Designing a minibinder for N(4)-acetylcytidine amidohydrolase

The target, N(4)-acetylcytidine amidohydrolase from Gammaproteobacteria: MTFFARFEDDILAGKKTITIRDEAESHYVPGSIVTVSTLEQGRVFCQLKILSVTPVHLSQLNEFHAEQENMSLPQLKSVIQEIYPGLEQLFVIDYQIYSSNV

The starting binder, 86 residues long: NNNADDEDESLLMAYIELRYQIKKVKKLLKKVRSKSIRRSMRRIIRAYRFVAKNIGGMSRRRLKREIRRIIRAILAVNKRVAEANQ

The target site combines a hydrophobic patch (I20, V79, I80, I83 and Y84) with a second surface around T2, F4 and L39. Charged target residues, including R6, R21, D22, E25, E40 and E82, also line the site. The starting binder meets it mainly through helix 2 and the preceding loop, supported by helices 3 and 4.

All structures and binding changes here are computed, not measured in the lab. Each design makes swaps in the parent sequence, meaning the best binder so far.

Design 1. Problem: Is binding to the target preserved in the E9D/Y15F/I71V variant? Solution: No, it is predicted to be reduced. In the parent, binder Y15 hydrogen-bonds to target E82, while binder E9 and I71 both touch target F4. The swaps remove the tyrosine hydroxyl and shorten the other two side chains, possibly loosening both areas. The variant has no reliable pose in which to check this.

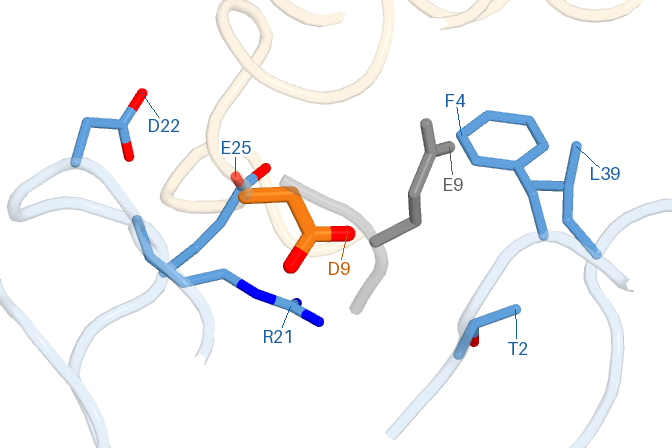
The E9D swap, with the old side chain gray, the new one orange, and target residues including T2, F4 and L39 blue. Throughout, dashed lines are the polar contacts of just the one model drawn; only those that persist from model to model count as bonds in the text.

Design 2. Problem: How would you summarise the binding consequence of D8L/E17M/Y20L? Solution: Greatly reduced binding is predicted. Binder D8 only grazes target T2 in the parent, but binder E17 forms a salt bridge with target R6, and binder Y20 lies against the same arginine. Removing both of its partners may be costly, although the variant cannot be placed with confidence.

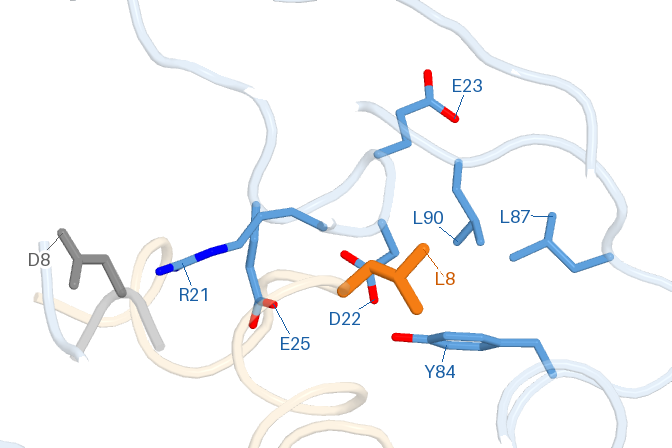
The D8L swap, shown with target residues including R21, D22, E25 and Y84.

Design 3. Problem: After E9R/R60Q/L63F, how well does this binder bind? Solution: Much less well than before, according to the prediction. Binder R60 originally pairs with target D22 and E25, salt bridges that neutral glutamine cannot form. The other swaps reverse a charge beside target T2, F4 and L39 and add bulk against target I83. With no dependable pose, any of them could be responsible.

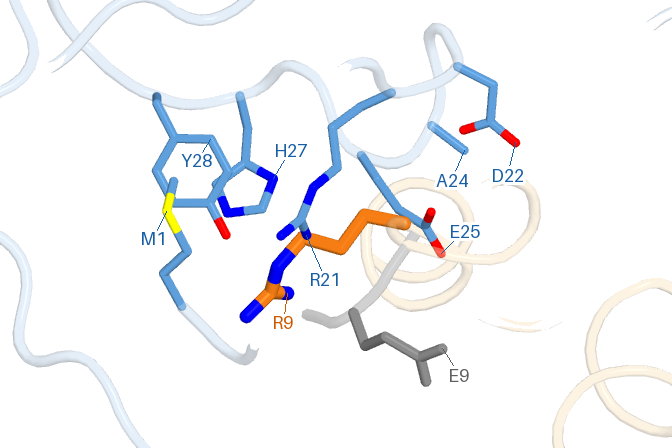
The E9R swap, shown with target residues including M1, R21, D22 and E25.

Design 4. Problem: Suppose someone swaps in L11H/E17I/R19N. Is that an upgrade for binding? Solution: No, it is a large predicted downgrade. In the parent, binder L11 rests on target I83 and Y84, while binder E17 and R19 pair with target R6 and E82, respectively. No trustworthy arrangement emerges for the variant, plausibly because it makes a hydrophobic contact more polar while giving up both charge pairs.

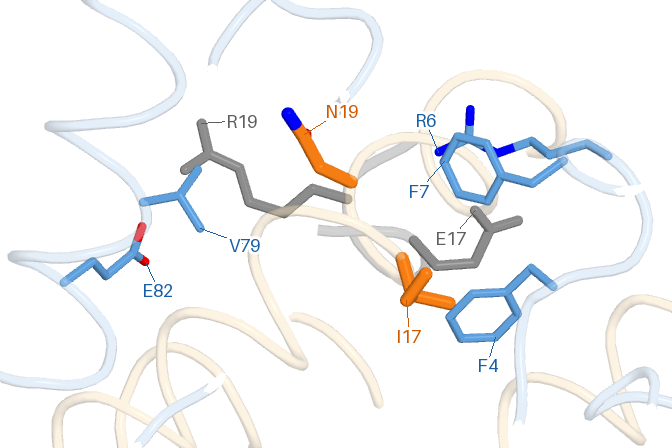
The E17I and R19N swaps, shown with target F4, R6, F7, V79 and E82.

Design 5. Problem: Hypothetically, would Y15E/K64R make this binder worse at binding or better? Solution: Worse, by the prediction. Binder Y15 covers target V79, E82 and I83, so glutamate would replace a broad ring with a negative charge beside an acid. K64R keeps the positive charge that pairs with target E25. That makes Y15E the likelier cause, though the new pose is uncertain.

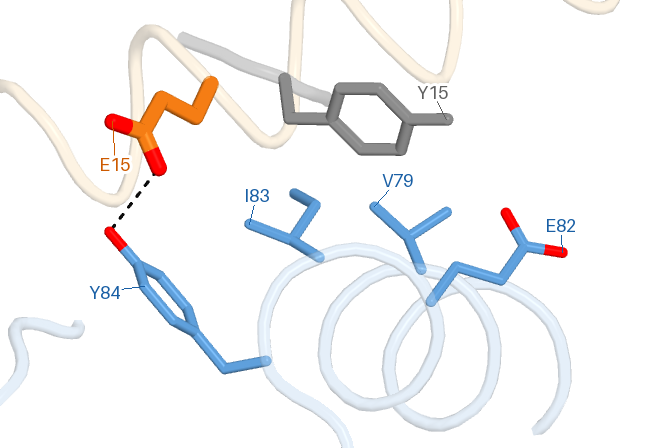
The Y15E swap, shown with target V79, E82, I83 and Y84.

Design 6. Problem: True or false: the E9D/A14L variant binds the target less tightly than the parent sequence does. Solution: False; it is predicted to bind more tightly. Binder D9 trades the glutamate's packing on target T2, F4 and L39 for a hydrogen bond to T2. Binder L14 settles against target F4, which alanine hardly reaches. Elsewhere, binder S10 gains a hydrogen bond to target D22, while binder L12 loses its backbone bond to target Y84. Either the new polar contacts or fuller cover of the phenyl ring could explain the gain. Both swaps join the parent sequence.

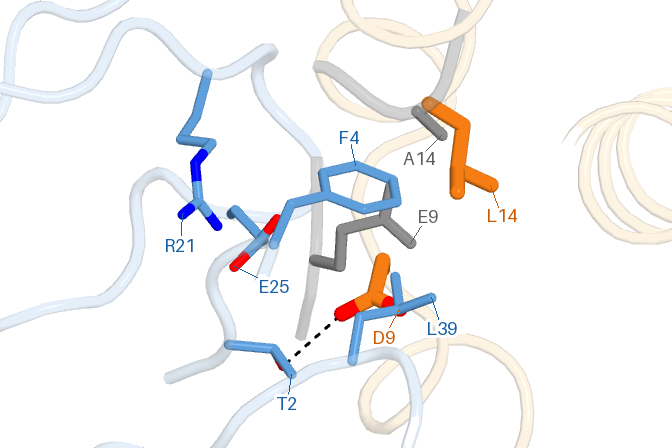
The E9D and A14L swaps, shown with target T2, F4, R21, E25 and L39.

Design 7. Problem: Does the E7K/D9E/E17A variant preserve binding to the target? Solution: No, predicted binding falls sharply. Binder E7 has no stable partner in the parent, but D9E alters the side chain bonded to target T2, and E17A removes the salt bridge to target R6. Those two changes may matter most, but the variant's contacts cannot be established.

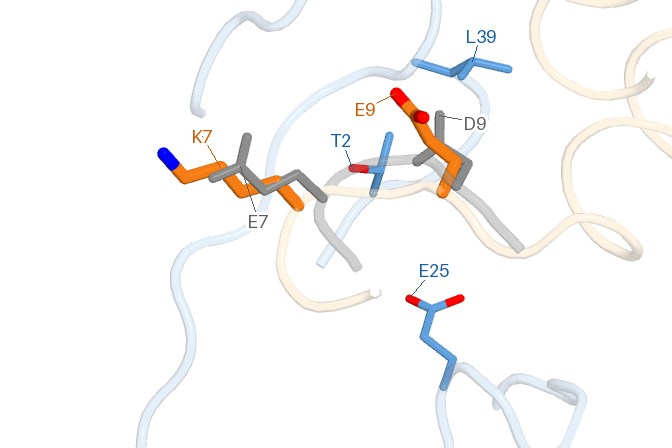
The D9E and E7K swaps, shown with target T2, E25 and L39.

Design 8. Problem: In brief, what does E17A/V77A do to binding? Solution: It greatly reduces predicted binding. Binder V77 makes no lasting target contact, whereas binder E17 touches target F4 and pairs with target R6. The variant has no convincing pose. A reasonable inference is that this parent suffers when the glutamate's contacts go and nothing replaces them.

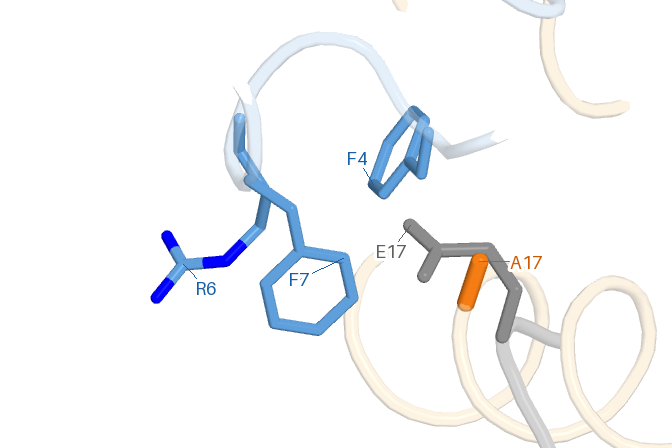
The E17A swap, shown with target F4, R6 and F7.

Design 9. Problem: After M13E/A76R, how well does this binder bind? Solution: Probably better than before, as modelled. Binder M13 lies against target F4 and R21; the glutamate instead hydrogen-bonds to target T19, despite the like charge of target E69 nearby. The binder shifts, so that its D8 backbone bonds to target T2 and R21 and its L11 backbone to target E25, while its S10 releases target D22 and E25. Binder position 76 has no steady contact before or after, which points toward M13E without isolating it. Both swaps carry forward.

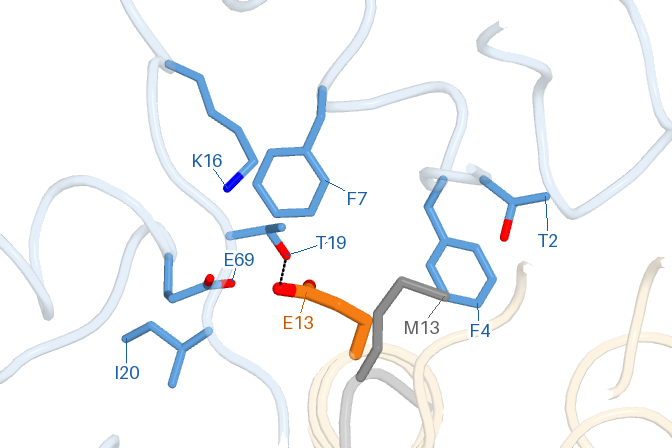
The M13E swap, shown with target residues including F4, T19 and E69.

Design 10. Problem: Would swapping in S10N/E17D be an upgrade for binding? Solution: No, a downgrade is predicted. Binder N10 keeps serine's contact with target R21 and adds hydrogen bonds to target T19 and the backbone of target I20. Binder D17 still touches target F4 and pairs with target R6, but no longer packs against the arginine. That loss, or the cost of burying an amide, may outweigh the added bonds.

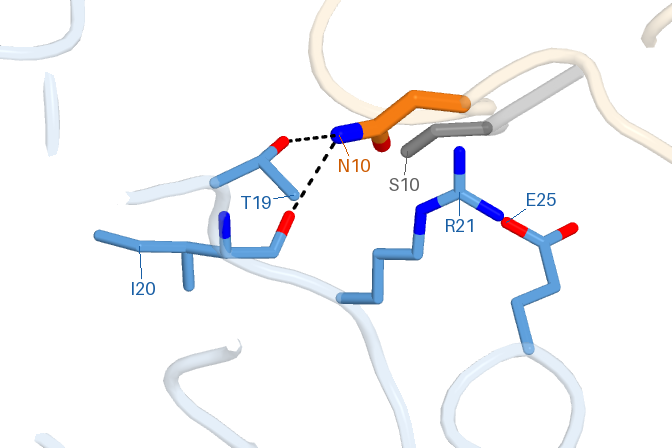
The S10N swap, shown with target T19, I20, R21 and E25.

Design 11. Problem: Would S10R/I16M/K64A make binding worse or better? Solution: Worse, as computed. Binder R10 gains bonds to target T2 and E25 but puts a positive charge near target R21, which serine simply touches. Binder M16 keeps isoleucine's partners, target E69, M71 and V79, while K64A removes a salt bridge to target E25. The pose moves, and binder D8 and D9 lose hydrogen bonds to target T2, suggesting that the new contacts come at the expense of more useful ones.

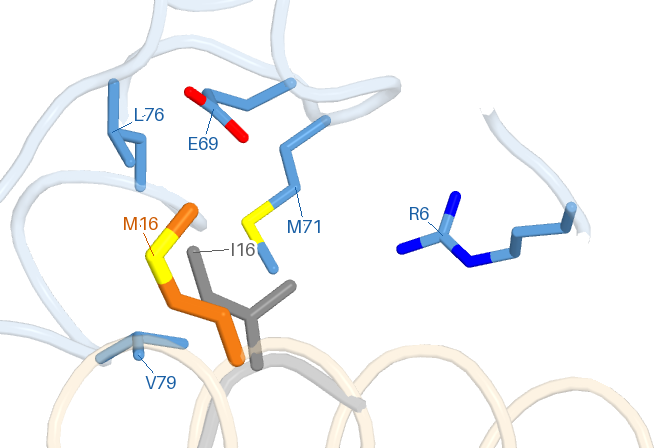
The I16M swap, shown with target residues including E69, M71 and V79.

Design 12. Problem: True or false: the Y20W/Q21Y variant binds less tightly than the parent sequence. Solution: True, it is predicted to bind less tightly. Binder W20 lies against target R6, as tyrosine does. Binder Y21 hydrogen-bonds to target E40, whereas glutamine has no regular partner. These contacts do not explain the decline.

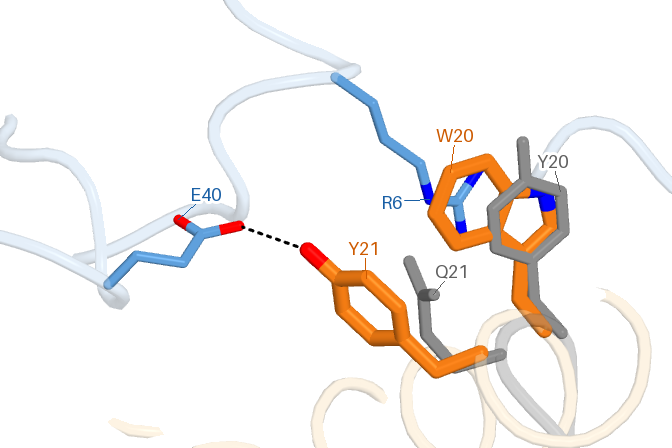
The Y20W and Q21Y swaps, shown with target R6 and E40.

Design 13. Problem: Is binding preserved in the D8K/E17A/Y20W variant? Solution: No, it is expected to be reduced. Binder K8 keeps the backbone bond to target R21 but loses the aspartate's contacts with target M1 and T2. Binder A17 gives up target R6 and retains target F4. Binder W20 and Q21 now also reach F4, while binder L14 and I71 leave it. The rearranged packing apparently fails to repay the lost polar contacts.

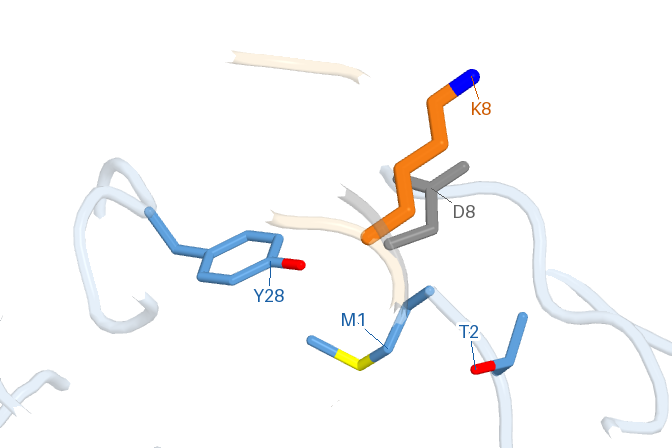
The D8K swap, shown with target M1, T2 and Y28.

Design 14. Problem: How would you sum up the effect of Y20W/I55K on binding? Solution: Predicted binding is essentially unaltered. Binder W20 stays on target R6, and binder K55 extends isoleucine's contact with target I83 to target E82. Binder E13 loses its bond to target T19, so that bond may be dispensable or its loss offset. The parent sequence is kept.

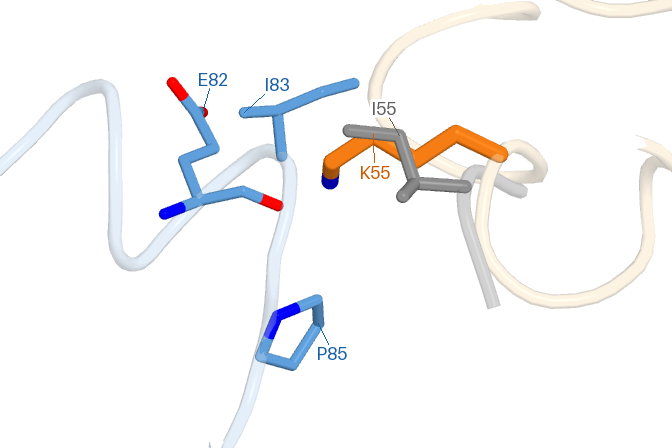
The I55K swap, shown with target E82, I83 and P85.

Design 15. Problem: After I55K/V77A, how well does this binder bind? Solution: About as well as before, by the prediction. Binder K55 again touches target E82 and I83, now also bonding to the E82 backbone, while binder L11 loses contact with target Y84. Binder position 77 still has no steady partner, and the tolerance of V77A here supports E17A as the likelier cause in design 8. Neither swap is retained.

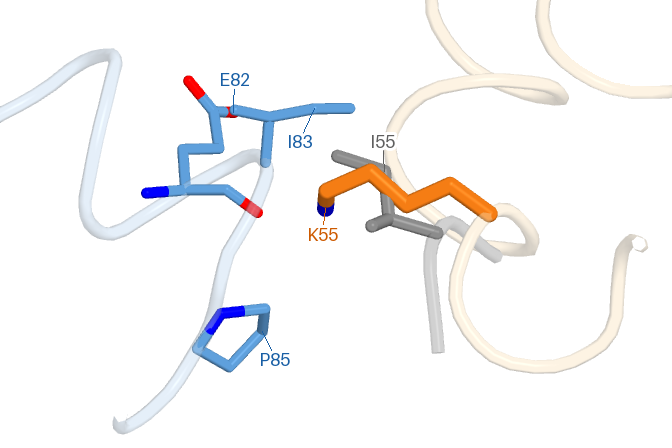
The I55K swap in this design, shown with target E82, I83 and P85.

Design 16. Problem: Suppose someone swaps in D8K/E17A/Q21Y. Is that an upgrade for binding? Solution: Yes, a predicted upgrade. Binder K8 keeps the backbone bonds to target T2 and R21. Binder A17 loses the salt bridge to target R6 but sits against target F4 and L39, while binder Y21 adds packing on target F4 and E40 and a hydrogen bond to E40. Binder E13 moves from target T19 to target F3, F7 and the F4 backbone. Each swap also appears in design 12 or 13, so the benefit seems to depend on the combination: perhaps the small alanine lets the new tyrosine close over target F4. All three enter the parent sequence.

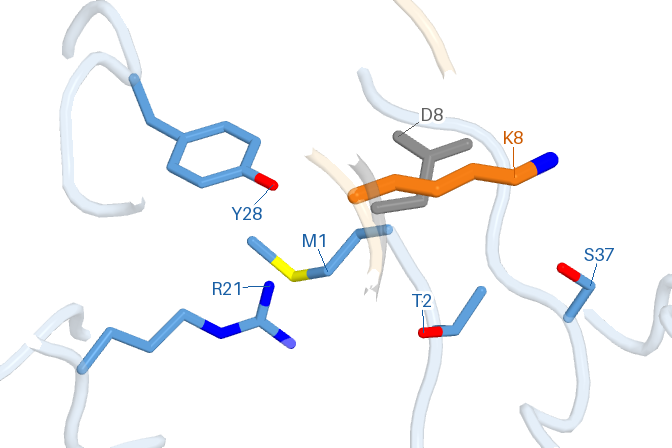
The D8K swap, shown with target residues including M1, T2 and R21.

Design 17. Problem: Hypothetically, would K8L/Y21N make this binder worse at binding or better? Solution: Far worse, according to the prediction. Binder L8 only brushes target T2, without lysine's backbone bonds. Binder N21 scarcely reaches target F4 and loses target E40. Binder E13 and I16 also give up contacts with target F4. Both changed positions largely disengage, so the loss cannot be assigned to either alone.

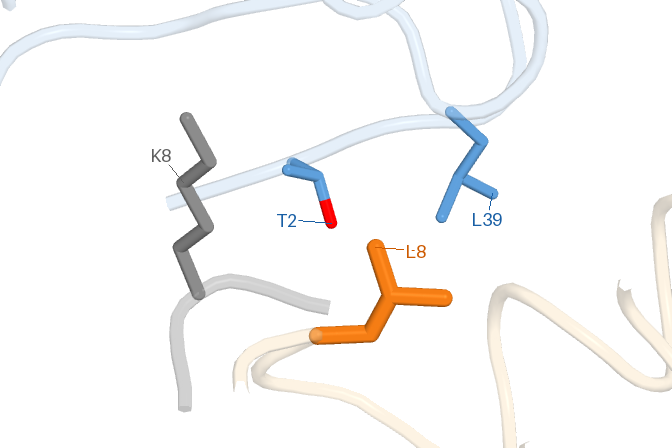
The K8L swap, shown with target T2 and L39.

The best binder overall is design 16, which carries D8K/E9D/M13E/A14L/E17A/Q21Y/A76R. Its interface is modelled with confidence, and its predicted binding is far better than that of the starting binder.

Its sequence: NNNADDEKDSLLELYIALRYYIKKVKKLLKKVRSKSIRRSMRRIIRAYRFVAKNIGGMSRRRLKREIRRIIRAILRVNKRVAEANQ

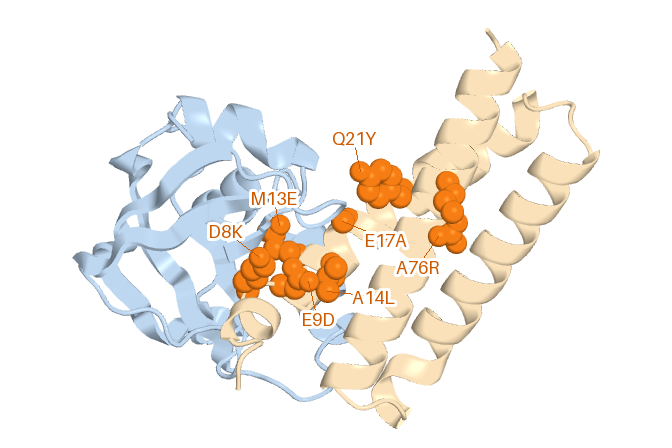
The whole final complex, with the target pale blue, the binder pale orange, and side chains that differ from the start as orange spheres.

The predictions favor a binder whose helix 2 engages both target surfaces. On one side, binder leucines 11 and 12 cover target I20, I80, I83 and Y84, while binder Y15 and R19 combine packing on target V79 with polar bonds to target E82. On the other, binder I16, a small A17 and tyrosines 20 and 21 surround target F4, with the tyrosines also bonding to target R6 and E40.

Around this core, the favored binder holds target T2 and R21 through its position 8 backbone, has a short acid at 9 for target T2, and keeps a small serine at 10. Its glutamate at 13 bonds to the target backbone, its leucine at 14 touches target L39, and its basic side chains at 60 and 64 meet the acidic patch of target D22 and E25.

Because the swaps come in groups, the cautions are inferences. The predictions discourage replacing binder Y15, enlarging S10, neutralising R19, R60 or K64, and putting leucine at binder position 8. Tryptophan at 20 and lysine at 55 offer no evident gain. Giving up binder E17 and its salt bridge is favored only in the design that combines alanine there with K8 and both tyrosines on target F4.